User: The target is a plasmid stabilization protein from Oscillospiraceae, and the binder is an antibody Fv.

Target: MDNAKEYTIEFLTTALQDMTEIVSTFIMLGSKQGAIRIKAKFNEAAEQIPRFPYSGITVPDDKLSKSGFRIIVIEKYLMFYKVFDNESKVIVYHIINVTRDYPTFMKQIYHLGE

Starting design: VH: QVQLVESGGNVVQPGRSLRLSCTASGFTFSSSEMHWVRQAPDKGLEWVAIIRSRSSRKFYADSVKGRFTISRDNSKDTLYLQMNSLRAEDTAVYYCAKVSVSLDAFLVFDVWGQGTTVTVSS VL: DIQMTQSPSTLSASVGDRVTITCRASQSVDDFLAWYQQKPGKAPKLLIYKASSLQSGVPSRFSGSGSGTEFTLTISGLQPDDFATYYCQQLFSSFTFGQGTKVEIK

Predicted starting complex, target first:
């Protein structure tokens, strides 16, 4: 803390869109309390990750892990982020349901091989 | 700049069909939740339909269920509303609207089109 | 559906007045509440989101308050540009709007 710098958090537009769709799905399917709960958990993660940047686990996929992706688990969703120590910053890239084939999806999007 | 432009409004008889279009620019349309909202001449605003970006899931107000279909063509950055079995009470200005994607302000309609007028009368 | 009731339906005011519009929900909508301004022949414009947060580019004379079932929009020092119709909207279920409040010149 003698650097006077604290980590900041940024959400990519894709991550914000993921959050919006998740919350709106709860609302439109009639799970009003689910919408409140998941919104609160996303906000809690947004407060915790910059305070504890390495609290997420490394992704259980070699290429995604070597690329620097980490995961926080939020109910049935995985929040994917990277830590940028030189900038004292974390960036959230995606929020994906645990049942999705995220390794294929993310490796294709970030050109991490076949 | 973010912009939405509706078209396709017309004067039609009850029971007929009409398709509205909304062309988007200045944002990533394929990733955005889109809505239709209408306003009758002497009434307030009424939400009509939502289409989501990822799952293609669609939801409708009870007043239009079974008659209206919301759809999108992401290759043309265009939102559609197919209106079948039109009734006099469907007479309104129809707006398309974009949902905000900020962490605090998601779900609000931050950008609206100019509206297109649908008149259903004999 | 959650019904949104605004009051008053119409009000007359002068430039410089303080104007308060209320919006009541038939059941709690937490802070999922937005306020819009609409001028004749124009689309609605977002003023307030999350019940009390001011949208970028909106003058600070506009403010919102409330949570749950009762909400207010306040205009401090009414300007000529503020004569319009104002709508609240709940975003908790089915996105229901209030019936509107028309602010007219006295």
């Amino acid at each position: 803390m003698d650097n006077a710098k604290e980590y900041t958090i940024e959400f990519l537009t894709t991550a914000l869109q993921d959050m919006t769709e998740i919350v709106s799905t709860f609302i439109m399917l009639g799970s009003k309390q689910g919408a409140i709960r998941i919104k609160a958990k996303f906000n809690e993660a947004a407060e915790q990750i910059p305070r504890f940047p390495y609290s997420g686990i490394t992704v259980p996929d070699d290429k995604l892990s070597k690329s620097g992706f980490r995961i926080i688990v939020i109910e049935k969703y995985l929040m994917f982020y990277k830590v940028f120590d030189n900038e004292s910053k974390v960036i959230v890239y995606h929020i994906i349901n645990v049942t999705r084939d995220y390794p294929t999806f993310m490796k294709q999007i970030y050109h991490l091989g076949e | 700049q973010v912009q939405l432009v509706e078209s396709g409004g017309n004067v039609v008889q009850p029971g007929r069909s009409l398709r509205l279009s909304c062309t988007a620019s200045g944002f990533t349309f394929s990733s955005s939740e889109m809505h239709w909202v209408r306003q009758a001449p002497d009434k307030g605003l009424e939400w009509v339909a939502i289409i989501r970006s990822r799952s293609s899931r669609k939801f409708y107000a009870d007043s239009v269920k079974g008659r209206f279909t919301i759809s999108r063509d992401n290759s043309k950055d265009t939102l559609y509303l197919q209106m079948n079995s039109l009734r006099a009470e469907d007479t309104a200005v129809y707006y398309c609207a974009k949902v905000s994607v900020s962490l605090d302000a998601f779900l609000v309609f931050d950008v609206w089109g100019q509206g297109t007028t649908v008149t259903v009368s004999s | 559906d959650i019904q949104m009731t605004q009051s008053p339906s119409t009000l007359s005011a002068s430039v410089g007045d303080r104007v308060t519009i209320t919006c009541r929900a038939s059941q709690s909508v937490d802070d999922f509440l937005a306020w819009y301004q609409q001028k004749p022949g124009k689309a609605p414009k977002l003023l307030i989101y999350k019940a009390s947060s001011l949208q970028s580019g909106v003058p600070s004379r506009f403010s919102g308050s409330g949570s749950g079932t009762e909400f207010t929009l306040t205009i401090s020092g009414l300007q000529p540009d503020d004569f319009a119709t104002y709508y609240c909207q709940q975003l908790f279920s089915s996105f229901t709007f209030g019936q509107g409040t028309k602010v007219e010149i006295k």

How does this design sit?

Model: All structures and outcomes here are predictions, and none comes from measurement. HC and LC mark the antibody's heavy and light chains, each numbered sequentially.

The antibody covers a mostly helical surface. HC Arg52 and Arg54 form salt bridges with target Glu21 and Asp18, respectively, and LC Asp31 forms one with target Lys39. HC Trp47, HC Phe59 and LC Phe95 gather around target Met28, while HC Phe106 lies against target Thr20, Val23 and Lys39.

User: What happens with aspartate in place of HC Ser102 and valine in place of LC Phe32?

Model: Predicted binding is reduced. The serine only grazes target Leu16, whereas the phenylalanine rests on target Ile27 and Lys39. The variant cannot be placed reliably. Losing the ring may matter, but this round does not separate the swaps.

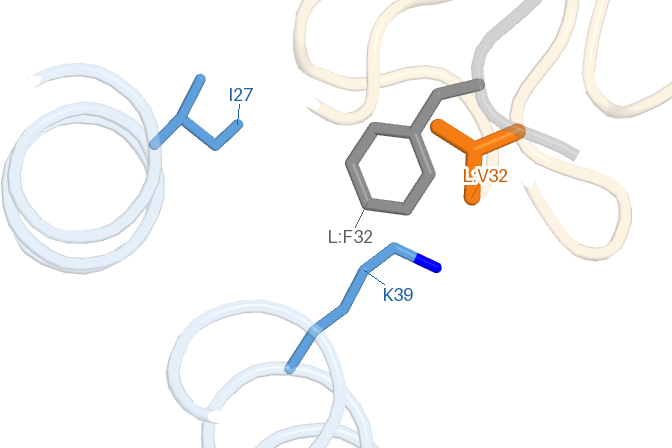
Valine in place of LC Phe32 near target Ile27 and Lys39, with the old side chain gray, the new one orange and target residues blue. Throughout, dashed lines are the polar contacts of just the one model drawn; the discussion ignores those that don't recur across predictions.

User: And asparagine in place of HC Arg54, with lysine in place of HC Leu107?

Model: The pair is predicted to be very harmful. Originally, the arginine engages target Asp18 and Glu21, and the leucine touches target Ser24. No dependable pose emerges afterward. Removing a salt bridge or burying lysine's charge could each be costly.

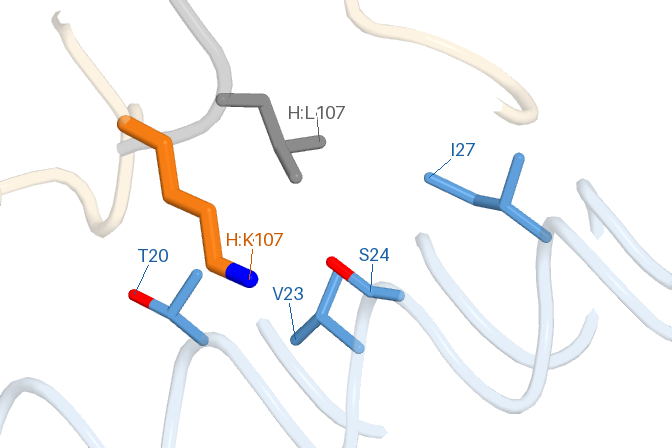
Lysine in place of HC Leu107, with target Thr20, Val23, Ser24 and Ile27.

User: What about arginine in place of HC Phe106?

Model: Predicted binding drops. The ring lies across target Thr20, Val23 and Lys39, while arginine's contacts are uncertain. A flexible, charged side chain probably replaces that broad nonpolar surface poorly.

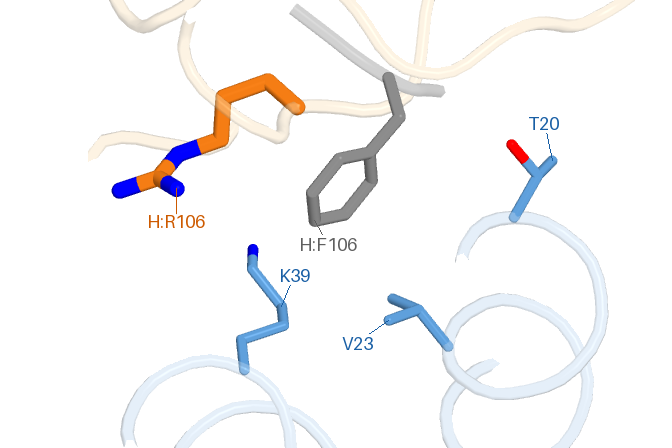
Arginine in place of HC Phe106, with target Thr20, Val23 and Lys39.

User: Tyrosine in place of HC Arg54, together with valine in place of HC Phe59?

Model: This reduces predicted binding. Tyrosine cannot keep the salt bridge to target Asp18, and valine has less reach than the ring covering target Met28 and Leu29. Either loss might be responsible, though the new arrangement is unresolved.

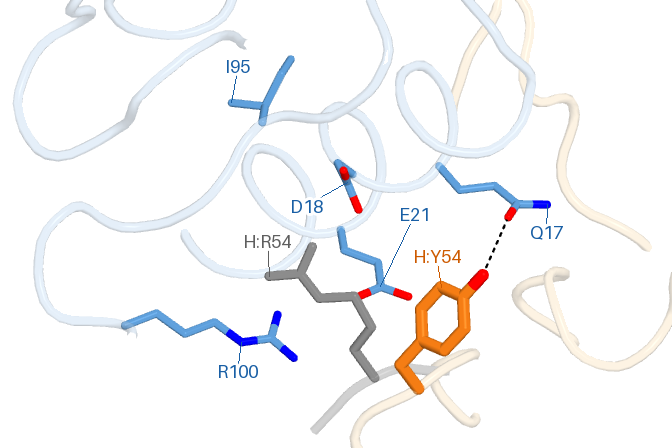
Tyrosine in place of HC Arg54, with target Gln17, Asp18, Glu21, Ile95 and Arg100.

User: How does methionine in place of HC Leu103 fare?

Model: Predicted binding is essentially unchanged. Leucine touches target Met19, and methionine also reaches target Phe11, Phe42 and Asn43, while HC Arg54 loses its packing against target Glu21. Wider contact brings no clear benefit, so leucine stays.

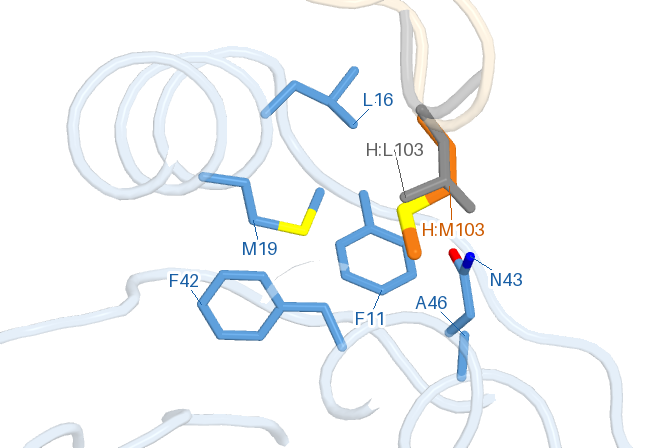
Methionine in place of HC Leu103, with target Phe11, Met19, Phe42 and Asn43.

User: What does aspartate in place of HC Phe106 do?

Model: It is predicted to be harmful. Aspartate could in principle pair with target Lys39, which the ring touches, but no trustworthy pose results. With both charges faring poorly, the position seems to need nonpolar bulk.

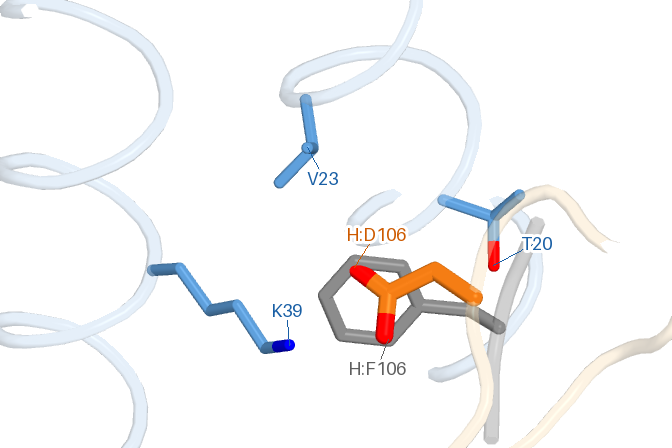
Aspartate in place of HC Phe106, with target Thr20, Val23 and Lys39.

User: And glutamine in place of LC Asp31?

Model: Predicted binding falls sharply. Neutral glutamine cannot reproduce the salt bridge to target Lys39. Its own contacts are unknown, however, so the lost bridge may not be the explanation.

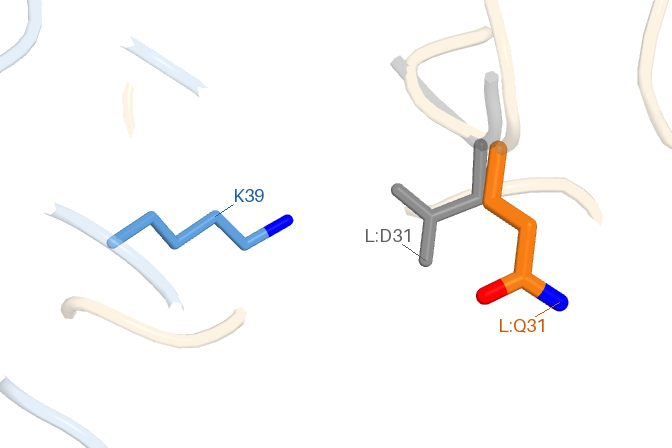
Glutamine in place of LC Asp31, overlaid on the earlier design's pose beside target Lys39.

User: Tryptophan in place of HC Val101?

Model: The swap lowers predicted binding. Valine sits against target Gln17, and the variant has no settled placement. The much larger ring may crowd the helix.

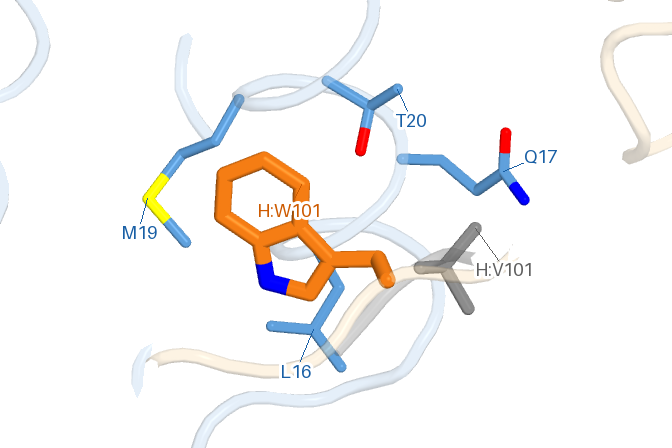
Tryptophan in place of HC Val101, with target Leu16, Gln17, Met19 and Thr20.

User: What about arginine in place of LC Ser93?

Model: Predicted binding is reduced. Serine just brushes target Ile27 and Lys32. Where arginine lies is unclear, but its length, or its positive charge near that lysine, may be unfavorable.

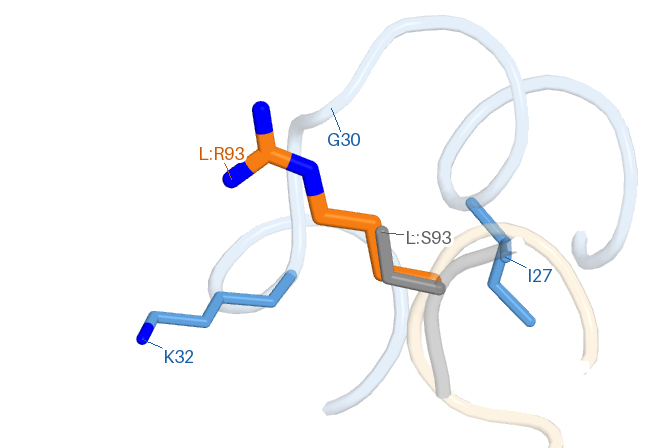
Arginine in place of LC Ser93, with target Ile27, Gly30 and Lys32.

User: Phenylalanine in place of LC Leu91?

Model: That is predicted to be very harmful. Leucine hardly reaches target Ile27, and the variant gives no reliable pose, so contacts do not explain the loss. The starting design remains the best design so far.

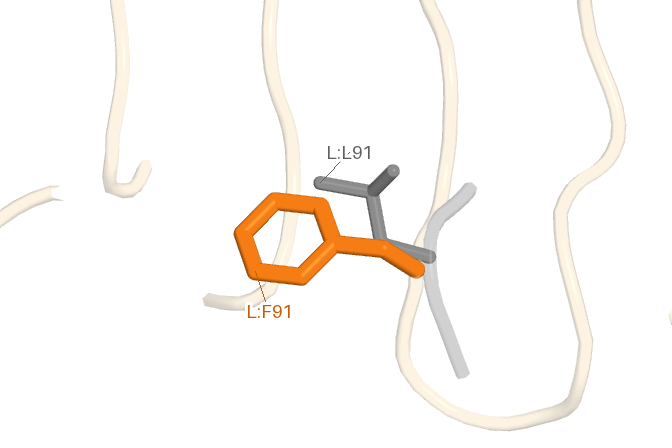
Phenylalanine in place of LC Leu91, with no target residue near enough to draw.

User: How about threonine in place of LC Phe92?

Model: Predicted binding is greatly improved. Threonine touches target Lys32 and Ile36, as the ring does, but contacts shift elsewhere. Target Lys32 gains packing from LC Ile2 and a backbone hydrogen bond with LC Ser28. Target Lys39 gains a backbone hydrogen bond with HC Leu103 and loses its salt bridge to LC Asp31, which thus appears dispensable here. The smaller side chain may let the loops settle more favorably. This becomes the best design so far.

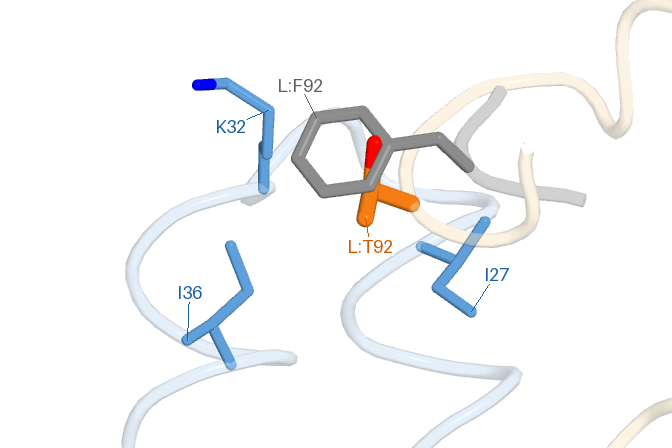
Threonine in place of LC Phe92, with target Ile27, Lys32 and Ile36.

User: On that design, what about tyrosine in place of HC Ser31 and tryptophan in place of LC Phe32?

Model: Together they are predicted to be helpful. Tyrosine keeps serine's backbone hydrogen bond to target Gln17 and adds packing there. Tryptophan retains phenylalanine's current contacts, target Ile36 and Lys39, and extends to target Val23 and Ala35. Target Lys32 trades its LC Ile2 contact for a hydrogen bond with LC Gln27. The larger side chains plausibly cover the helices better, though neither can be credited alone. Both carry forward.

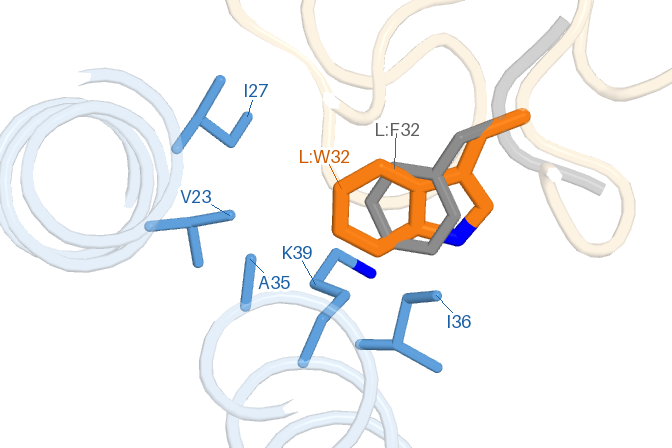
Tryptophan in place of LC Phe32, with target Val23, Ile27, Ala35, Ile36 and Lys39.

User: Glycine in place of HC Phe106, plus leucine in place of LC Phe95?

Model: Predicted binding is reduced against the best design so far. Glycine keeps none of the ring's contacts with target Met19, Thr20, Val23 and Lys39. Leucine holds target Met28 but lets go of Ile27. New packing, by HC Leu107 on target Ser24 and LC Trp32 on target Ile27, apparently fails to compensate. Neither swap is kept.

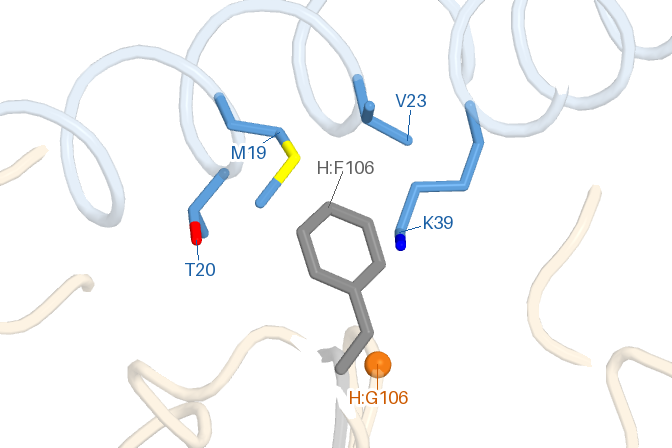
Glycine in place of HC Phe106, with target Met19, Thr20, Val23 and Lys39.

User: And leucine in place of HC Arg52?

Model: Predicted binding improves. Arginine's salt bridge to target Glu21 and hydrogen bond to target Thr25 disappear, but leucine still rests against the glutamate. HC Ser55 now hydrogen bonds to that glutamate through both backbone and side chain, which may outweigh the lost charge pair. The swap joins the best design so far.

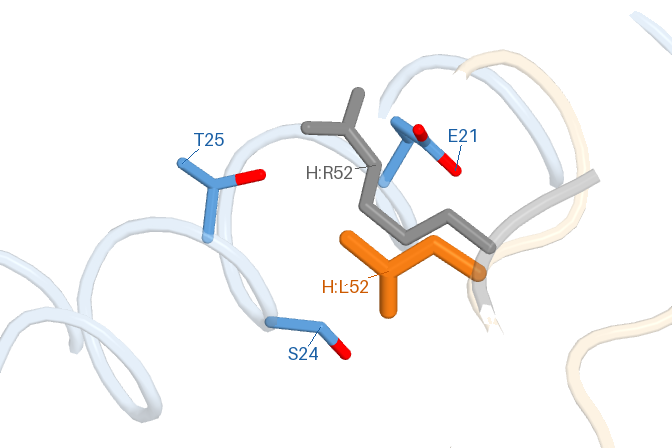
Leucine in place of HC Arg52, with target Glu21, Ser24 and Thr25.

User: What does valine in place of LC Ser93 do?

Model: It is predicted to be harmless, with no clear gain. Serine skims target Ile27, whereas valine leans on target Lys32, and HC Ser53 picks up contact with target Gln17. A small neutral residue seems acceptable here, but serine stays.

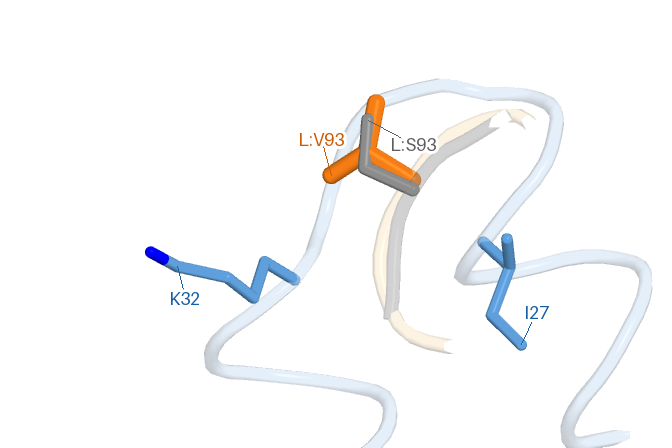
Valine in place of LC Ser93, with target Ile27 and Lys32.

User: Which design is best overall?

Model: The one carrying HC Tyr31, HC Leu52, LC Trp32 and LC Thr92. Its predicted binding is greatly improved over the start, and its interface is modelled with confidence.

Final design: VH: QVQLVESGGNVVQPGRSLRLSCTASGFTFSYSEMHWVRQAPDKGLEWVAIILSRSSRKFYADSVKGRFTISRDNSKDTLYLQMNSLRAEDTAVYYCAKVSVSLDAFLVFDVWGQGTTVTVSS VL: DIQMTQSPSTLSASVGDRVTITCRASQSVDDWLAWYQQKPGKAPKLLIYKASSLQSGVPSRFSGSGSGTEFTLTISGLQPDDFATYYCQQLTSSFTFGQGTKVEIK

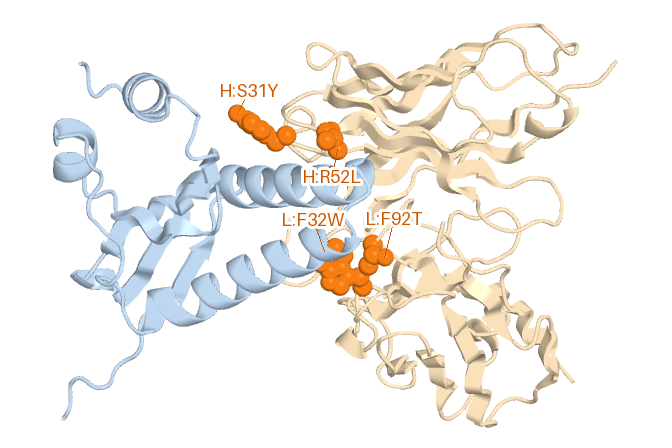
The whole final complex, with the target pale blue, the binder pale orange and side chains that differ from the start as orange spheres.

User: What does this target want from a binder?

Model: The predictions favor broad nonpolar coverage of its helices. That means aromatic rings at HC 106 and LC 32 over target Val23 and Lys39, and leucine or methionine at HC 103 beside target Met19. HC Trp47, HC Phe59 and LC Phe95 remain around target Met28, although no round isolates their contributions.

At target Glu21, they favor leucine over arginine at HC 52, with hydrogen bonds from HC Ser53, Arg54 and Ser55, and that arginine also pairing with target Asp18. Near target Lys32, they favor compact, neutral residues at LC 92 and 93. Tyrosine at HC 31 suits target Gln17, with its predicted benefit seen only alongside LC Trp32.

They disfavor charge at HC 106, large rings at HC 101 or LC 91, arginine at LC 93 and, in the starting design, glutamine at LC 31. Paired swaps also suggest caution about replacing HC Arg54, putting a charge at HC 107 or shrinking the rings at HC 59, HC 106, LC 32 and LC 95.